Minibinder design against diphthamide biosynthesis protein 3

The target was diphthamide biosynthesis protein 3, a small eukaryotic protein that helps build diphthamide, a modified histidine in elongation factor 2. Its binding site combined a largely acidic stretch near the N-terminus with neighbouring cysteine-bearing loops.

Target sequence: MSVFHDEVEIEDFELDEETDTYYFPCPCGDRFSITKEDLENGEEVAMCPSCSLIIKVIYDKELFMSGEVIEAPPELKLQQAQS

Starting design, a helical minibinder of 94 residues: SNHNNGNRPLSREELAEVMAMIFYAVIIGDERLARRIYREYRRRGMTPALFRNAVRTARMRRERLRRKGKLRRYKRIMRRKLRRLKKKMKKRQQ

Folding the sequences together gives this model.
Amino acid sequence: MSVFHDEVEIEDFELDEETDTYYFPCPCGDRFSITKEDLENGEEVAMCPSCSLIIKVIYDKELFMSGEVIEAPPELKLQQAQS
Amino acid sequence: SNHNNGNRPLSREELAEVMAMIFYAVIIGDERLARRIYREYRRRGMTPALFRNAVRTARMRRERLRRKGKLRRYKRIMRRKLRRLKKKMKKRQQ
Repeated sequence: MSVFHDEVEIEDFELDEETDTYYFPCPCGDRFSITKEDLENGEEVAMCPSCSLIIKVIYDKELFMSGEVIEAPPELKLQQAQS
Repeated sequence: SNHNNGNRPLSREELAEVMAMIFYAVIIGDERLARRIYREYRRRGMTPALFRNAVRTARMRRERLRRKGKLRRYKRIMRRKLRRLKKKMKKRQQ
């Protein structure tokens, strides 16, 4: 039965900025991969090209869609957080 | 050694599952168990290179989980996954 080997947060992936592809090491010696475009389309599965392992990618879909931050300067937000 | 009894080569799927078991054993902090699993399957397709890769990747994952304060929860999850895979592999050998 095909089940996720692991569930990995996108922050733990390494981004290749030339190809916009996120990579995470596979125990087989190759890498799991998922593109930025796939994440923007709501994909959650990173596959290894060499073996049958798959992982679920944990990410905030709002951050990968447009319209993430529109508002006040970071300095103002930090002052509010301190009080 | 008994020819053909319990020593048949692992399929690609079985090999990946043994790699995962080794990975889980390292995550839970039991590298002795990881070596025991390797020895059990070393004549069925598990190589030293595959073992080293699984251990290396698991150590990296374990450290990142530790830094994020998530290691205790993940150990519990990985222990359960390891148990399920061990049962699955034993059923296939019978």

All structures and binding outcomes described here were computed, not measured. In the starting model, the binder's first and third helices lay against the target's His5, Pro27, Cys28 and Leu53, while basic residues on its third and fourth helices paired with the target's Asp6, Glu9 and Asp12. Each mutant changed only the binder, and was built from and compared with the current lead, the best design up to that point.

1. Y24S/R64Y/K81L replaced the binder's Tyr24, which hydrogen-bonded to and rested against target His5, Arg64, which leaned on target Asp12, and Lys81, which hydrogen-bonded to the backbone of target Phe4. With these changes, the binder was expected to bind far less tightly. No reliable pose emerged. Losing the original contacts may have been responsible, but no single change could be blamed.

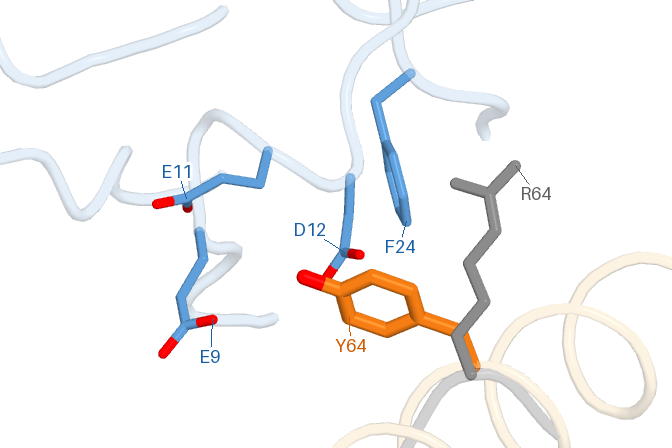
R64Y overlaid on the earlier design's pose near target Glu9, Glu11, Asp12 and Phe24, with the old side chain gray, the new one orange and target residues blue. In every panel, a dashed line is a polar contact in that particular model; some don't hold up in repeat predictions, and the text doesn't count them.

2. E13R/A54F/R64P altered the binder's Glu13 and Ala54, which grazed target Ser52 and Pro27 respectively, and Arg64, beside target Asp12. This form was predicted to grip the target much less tightly, and it could not be placed with confidence. Proline may have disrupted the third helix, or phenylalanine may have crowded the target loop, but their effects were not separated.

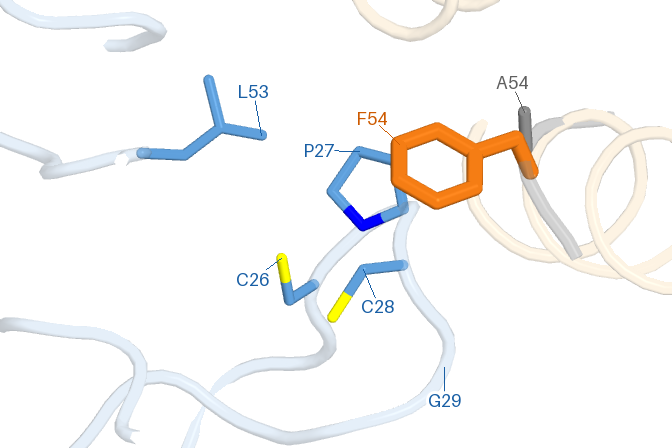
A54F overlaid on the earlier design's pose, with target Cys26 to Gly29 and Leu53.

3. M19Y exchanged a first-helix methionine that lay against target Cys28. The change severely impaired predicted binding and left the pose uncertain, so the starting design remained the current lead. A rigid aromatic ring probably could not fit where the flexible methionine had.

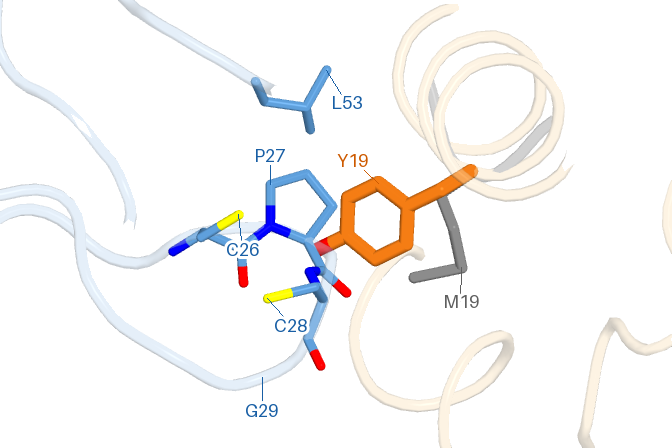
M19Y overlaid on the earlier design's pose, with target Cys26 to Gly29 and Leu53.

4. A54I enlarged the third-helix alanine that only brushed target Pro27. With A54I, the binder was expected to bind far more tightly, and this mutant became the current lead. Ile54 packed against that proline and formed a backbone-to-backbone hydrogen bond with it. The first helix also gained contacts with target Val3 and Ser52, although binder Arg61 left target Val8 and binder Lys81 lost its bond to target Phe4. The branched hydrophobic side chain likely filled space that alanine had left empty.

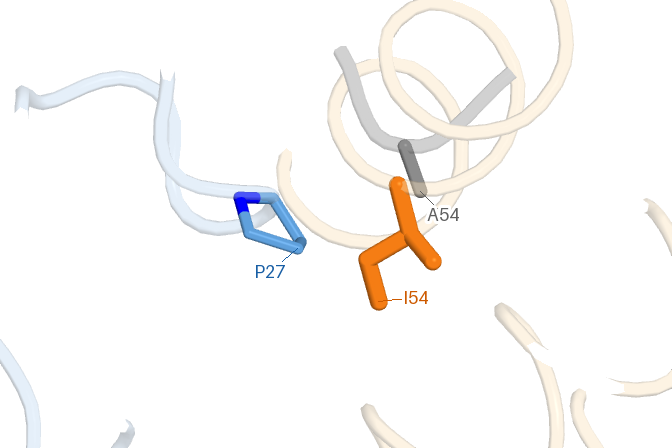
A54I beside target Pro27.

5. Y74M removed a fourth-helix tyrosine that hydrogen-bonded to the backbone of target Glu7. The Y74M form was predicted to grip about as tightly as the current lead, and it was not kept. Methionine lost that bond and scarcely reached target Asp6, while binder Arg64 gained a salt bridge to target Asp12. Either the hydrogen bond mattered little or the new pairing offset its loss.

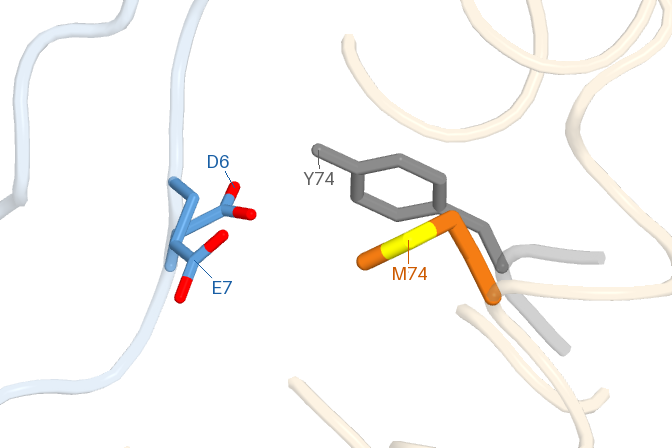
Y74M with target Asp6 and Glu7.

6. R84M replaced a fourth-helix arginine that had no lasting contact with the target. It weakened modelled binding and was set aside. Methionine did not engage the target either, so the contacts did not explain the result.

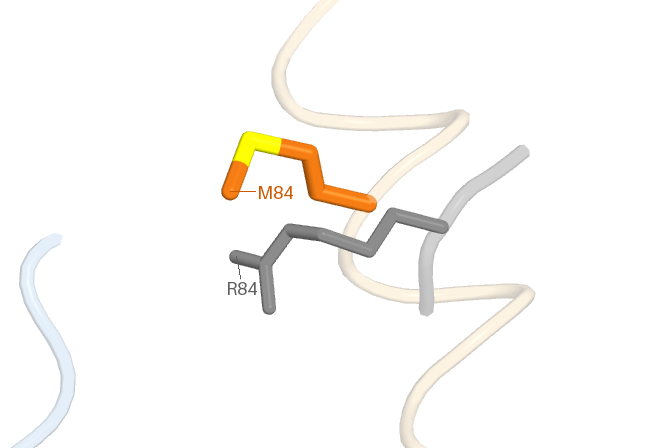
R84M, with no target residue near enough to be drawn.

7. K68R changed a third-helix lysine that formed salt bridges with target Glu9 and Asp12. With K68R, the binder was expected to bind less tightly, so lysine stayed. Arginine paired with the same residues, leaving no clear cause in the contacts, though its broader charged group may have fitted them less well.

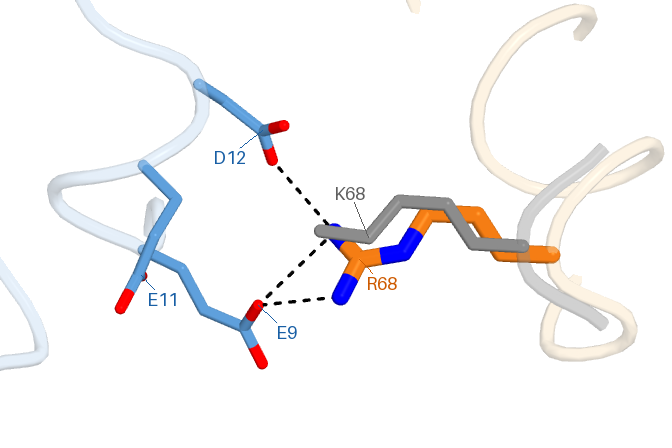
K68R with target Glu9, Glu11 and Asp12.

8. A20S added a hydroxyl to a first-helix alanine that lightly touched target His5. The A20S form was predicted to grip more tightly and became the current lead, now carrying A20S/A54I. Ser20 hydrogen-bonded to the histidine, and binder Lys81 regained its bond to the backbone of target Phe4, while the first helix's contacts with target Val3 disappeared. Serine probably gave the imidazole ring a polar partner with little added bulk.

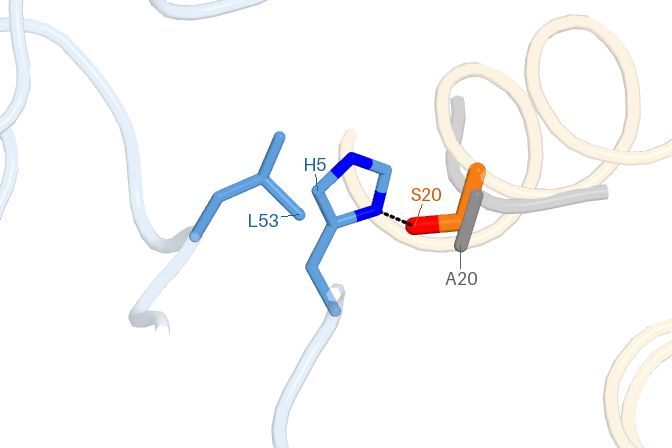
A20S with target His5 and Leu53.

9. R84M was tried again on the new lead, where binder Arg84 still had no persistent target contact. This time it left predicted binding about the same, and it was not adopted. Met84 stayed clear of the target, while binder Arg64 settled against target Asp12. The effect of this change seemed to depend on the surrounding design, and it helped in neither.

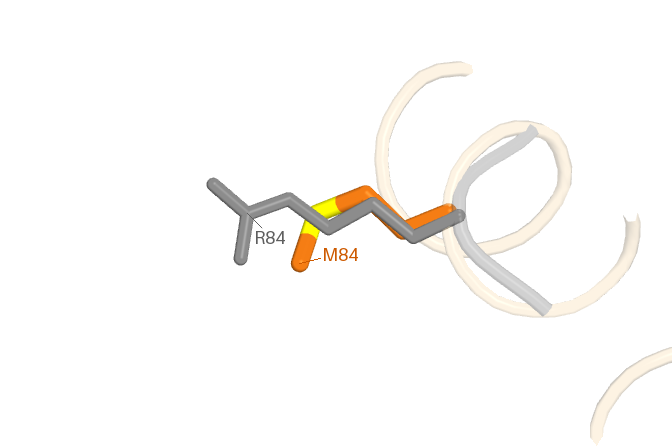
R84M, with no target residue within drawing range.

10. F23L replaced a first-helix phenylalanine nestled against target His5 and Pro27. With F23L, the binder was expected to bind far less tightly, and phenylalanine was retained. Leucine touched the same residues, but binder Asn53 lost a hydrogen bond to the backbone of target Cys28 and its contact with target Gly29. The flat ring may have been needed to seat that target loop against the third helix.

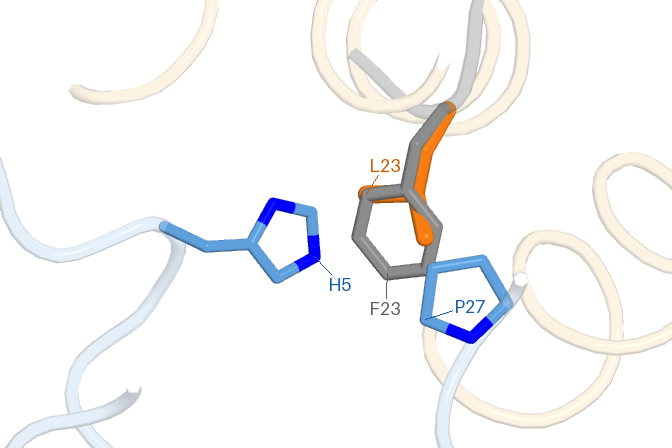
F23L with target His5 and Pro27, the old binder overlaid on the new pose.

11. R64A shortened an arginine that only skimmed target Asp12 in the current lead. The R64A form was modelled as gripping less tightly and was dropped. Alanine made no lasting contact, and binder Arg61 lost its salt bridge to target Asp12. Despite its light touch, Arg64 may have supported the charge network around that aspartate.

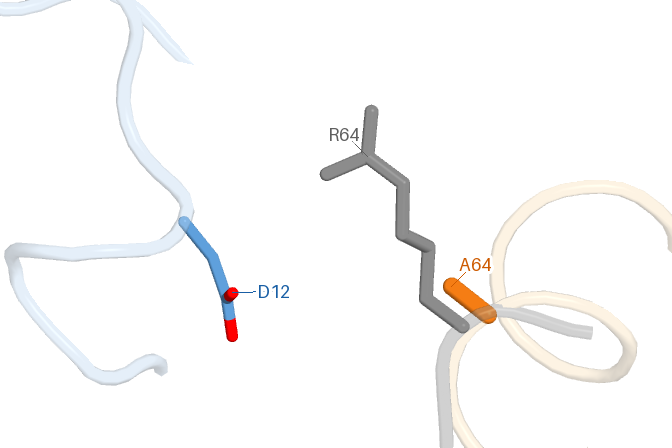
R64A beside target Asp12.

12. S20R/K68R/K70R put arginine in place of binder Ser20, hydrogen-bonded to target His5, Lys68, paired with target Glu9 and Asp12, and Lys70, paired with target Glu9. The combination sharply reduced predicted binding and was not kept. Arg20 lay across target Val3, His5 and Leu53 without serine's hydrogen bond, Arg68 traded target Glu9 for Glu11, and Arg70 kept its salt bridge. Binder Ala16 lost contact with target Leu53, while binder Arg12 gained a hydrogen bond to target Ser52. Bulk at position 20 may have displaced the first helix, though K68R had also been unfavorable alone.

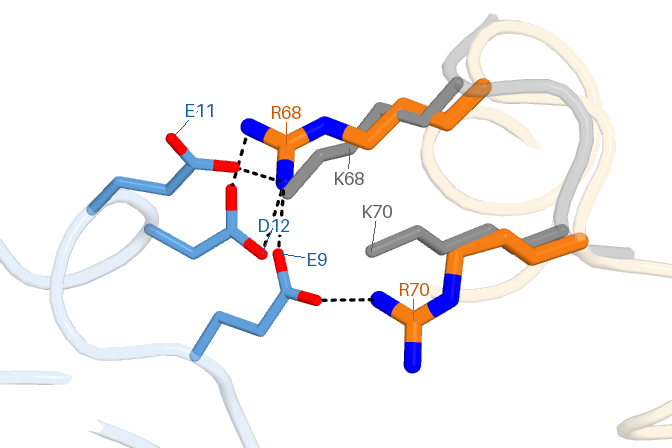
K68R and K70R with target Glu9, Glu11 and Asp12.

13. L15K/I27V/Y74M changed the binder's first-helix Leu15 and Ile27, neither in regular contact with the target, and Tyr74, bonded to the backbone of target Glu7. With these changes, the binder was expected to bind more tightly, and all three passed into the current lead. Lys15 and Val27 remained off the interface, and Met74 only grazed target Asp6. Elsewhere, binder Arg12 gained a hydrogen bond to target Ser52, and binder Arg64 rested against target Asp12. The benefit was probably indirect and could not be assigned to one change, although Y74M alone had been neutral in an earlier lead.

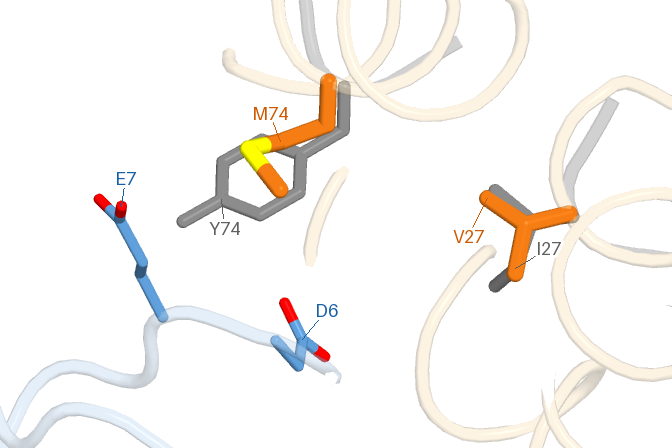
Y74M and I27V with target Asp6 and Glu7.

14. S20K/F23Y/V27L replaced binder Ser20, bonded to target His5, Phe23, against target His5 and Pro27, and Val27, which had no stable target contact. This form was predicted to grip far less tightly and was discarded. Lys20 hydrogen-bonded to the backbone of target Val3 and touched target His5 and Leu53. Tyr23 kept the ring's contacts and added a hydrogen bond to target Asp6, while Leu27 stayed off the interface. Contacts also appeared on the later helices, but binder Arg12 and Ala16 let go of target Ser52 and Leu53. As in mutant 12, a long residue at position 20 may have unseated the first helix, though it was not tested alone.

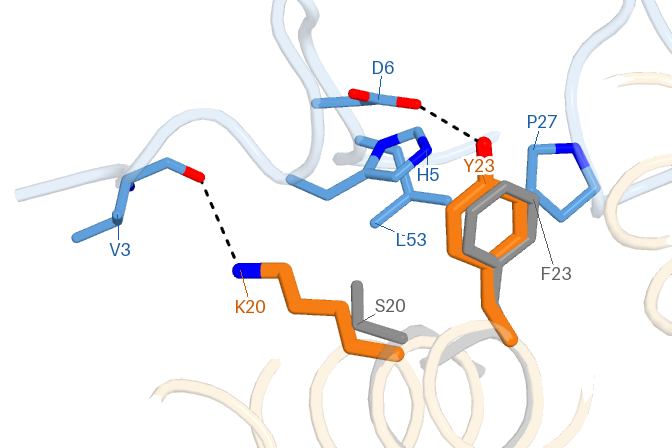
F23Y and S20K with target Val3, His5, Asp6, Pro27 and Leu53.

15. I54M swapped the isoleucine that sat against target Pro27 and shared a backbone hydrogen bond with it. The change greatly impaired computed binding, so isoleucine stayed. Methionine preserved those contacts, although binder Arg64 lost a salt bridge to target Asp12. Hydrophobicity alone seemed insufficient here, and isoleucine's compact, branched shape probably matched the proline better.

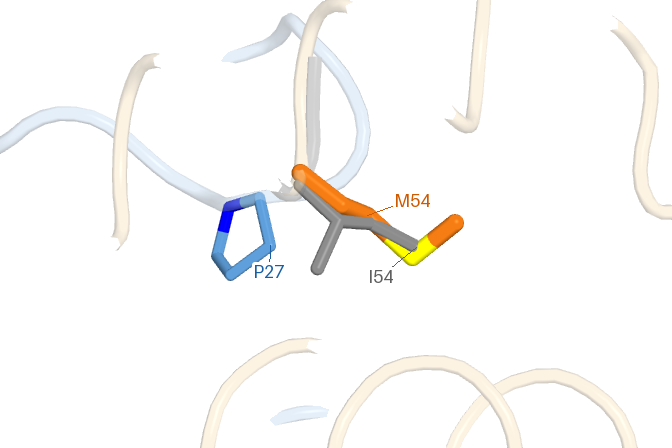
I54M beside target Pro27.

16. N53Y/K68R/K70R altered binder Asn53, which lay against target Cys28 and Gly29, Lys68, paired with target Glu9 and Asp12, and Lys70, paired with target Glu9. With these changes, the binder was expected to bind far less tightly, and the current lead stood. Tyr53 and Arg70 kept their predecessors' partners, while Arg68 held target Asp12 but lost Glu9. That loss or tyrosine's bulk could have contributed, but the mutant did not distinguish them.

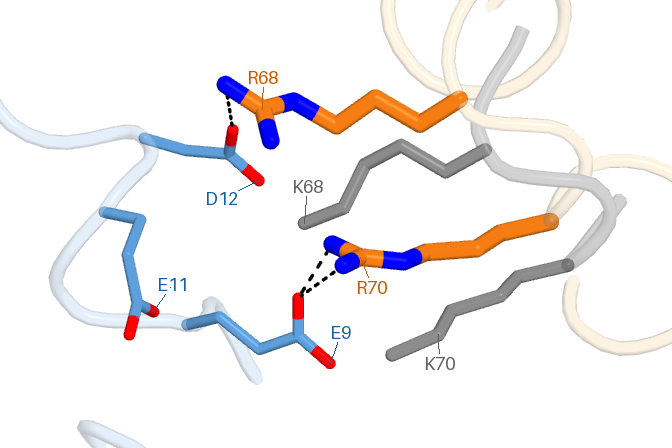
K68R and K70R beside target Glu9, Glu11 and Asp12.

17. K68Y put an uncharged aromatic residue in place of the lysine bridging target Glu9 and Asp12. The K68Y form was predicted to grip less tightly and was not adopted. Tyrosine found no steady partner, and binder Arg61 lost its salt bridge and Arg64 its packing with target Asp12. Lysine's charge likely helped hold this end of the third helix against the acidic patch.

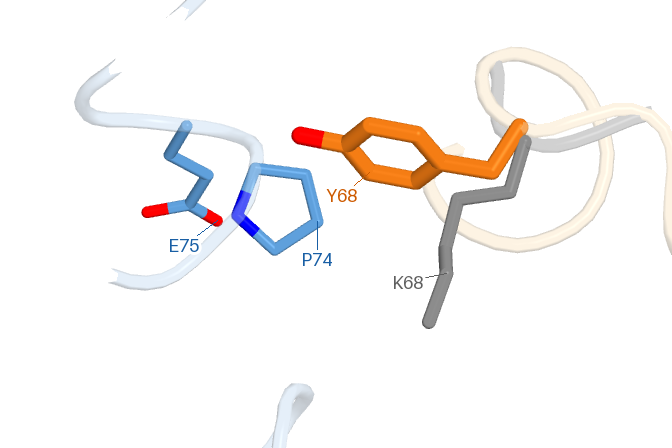
K68Y with target Pro74 and Glu75, the old binder overlaid on the new pose.

The best design overall was mutant 13, carrying L15K/A20S/I27V/A54I/Y74M. Its interface was modelled with confidence, and it was predicted to bind far more tightly than the starting design.

Final sequence: SNHNNGNRPLSREEKAEVMSMIFYAVVIGDERLARRIYREYRRRGMTPALFRNIVRTARMRRERLRRKGKLRRMKRIMRRKLRRLKKKMKKRQQ

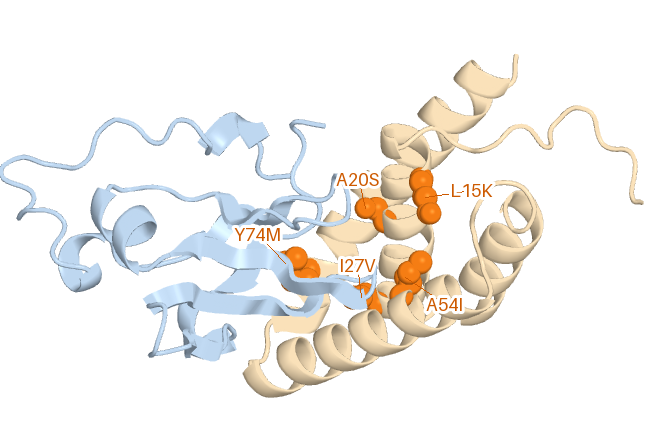
The whole final complex, with the target pale blue, the binder pale orange and the side chains that differ from the start as orange spheres.

The predictions favored closely fitted hydrophobic side chains against the target's loops: binder Ile54 on target Pro27, Phe23 against target His5 and Pro27, and Met19 against target Cys28, Cys51 and Leu53. At target His5 they favored a small hydrogen-bonding residue, binder Ser20, with Tyr24 alongside bonding to the histidine's backbone. The target's acidic Asp6, Glu9 and Asp12 were met by the binder's positively charged Arg61, Arg64, Lys68 and Lys70, with lysine preferred over arginine at position 68.

The predictions disfavored tyrosine at binder position 19, leucine at 23, methionine at 54 and loss of charge at 64 or 68. Long basic residues at position 20 and proline within the third helix also looked unfavorable, although they appeared only alongside other changes. Keeping or adding contacts did not ensure better predicted binding, and side-chain shape appeared to matter even where the contacts stayed the same.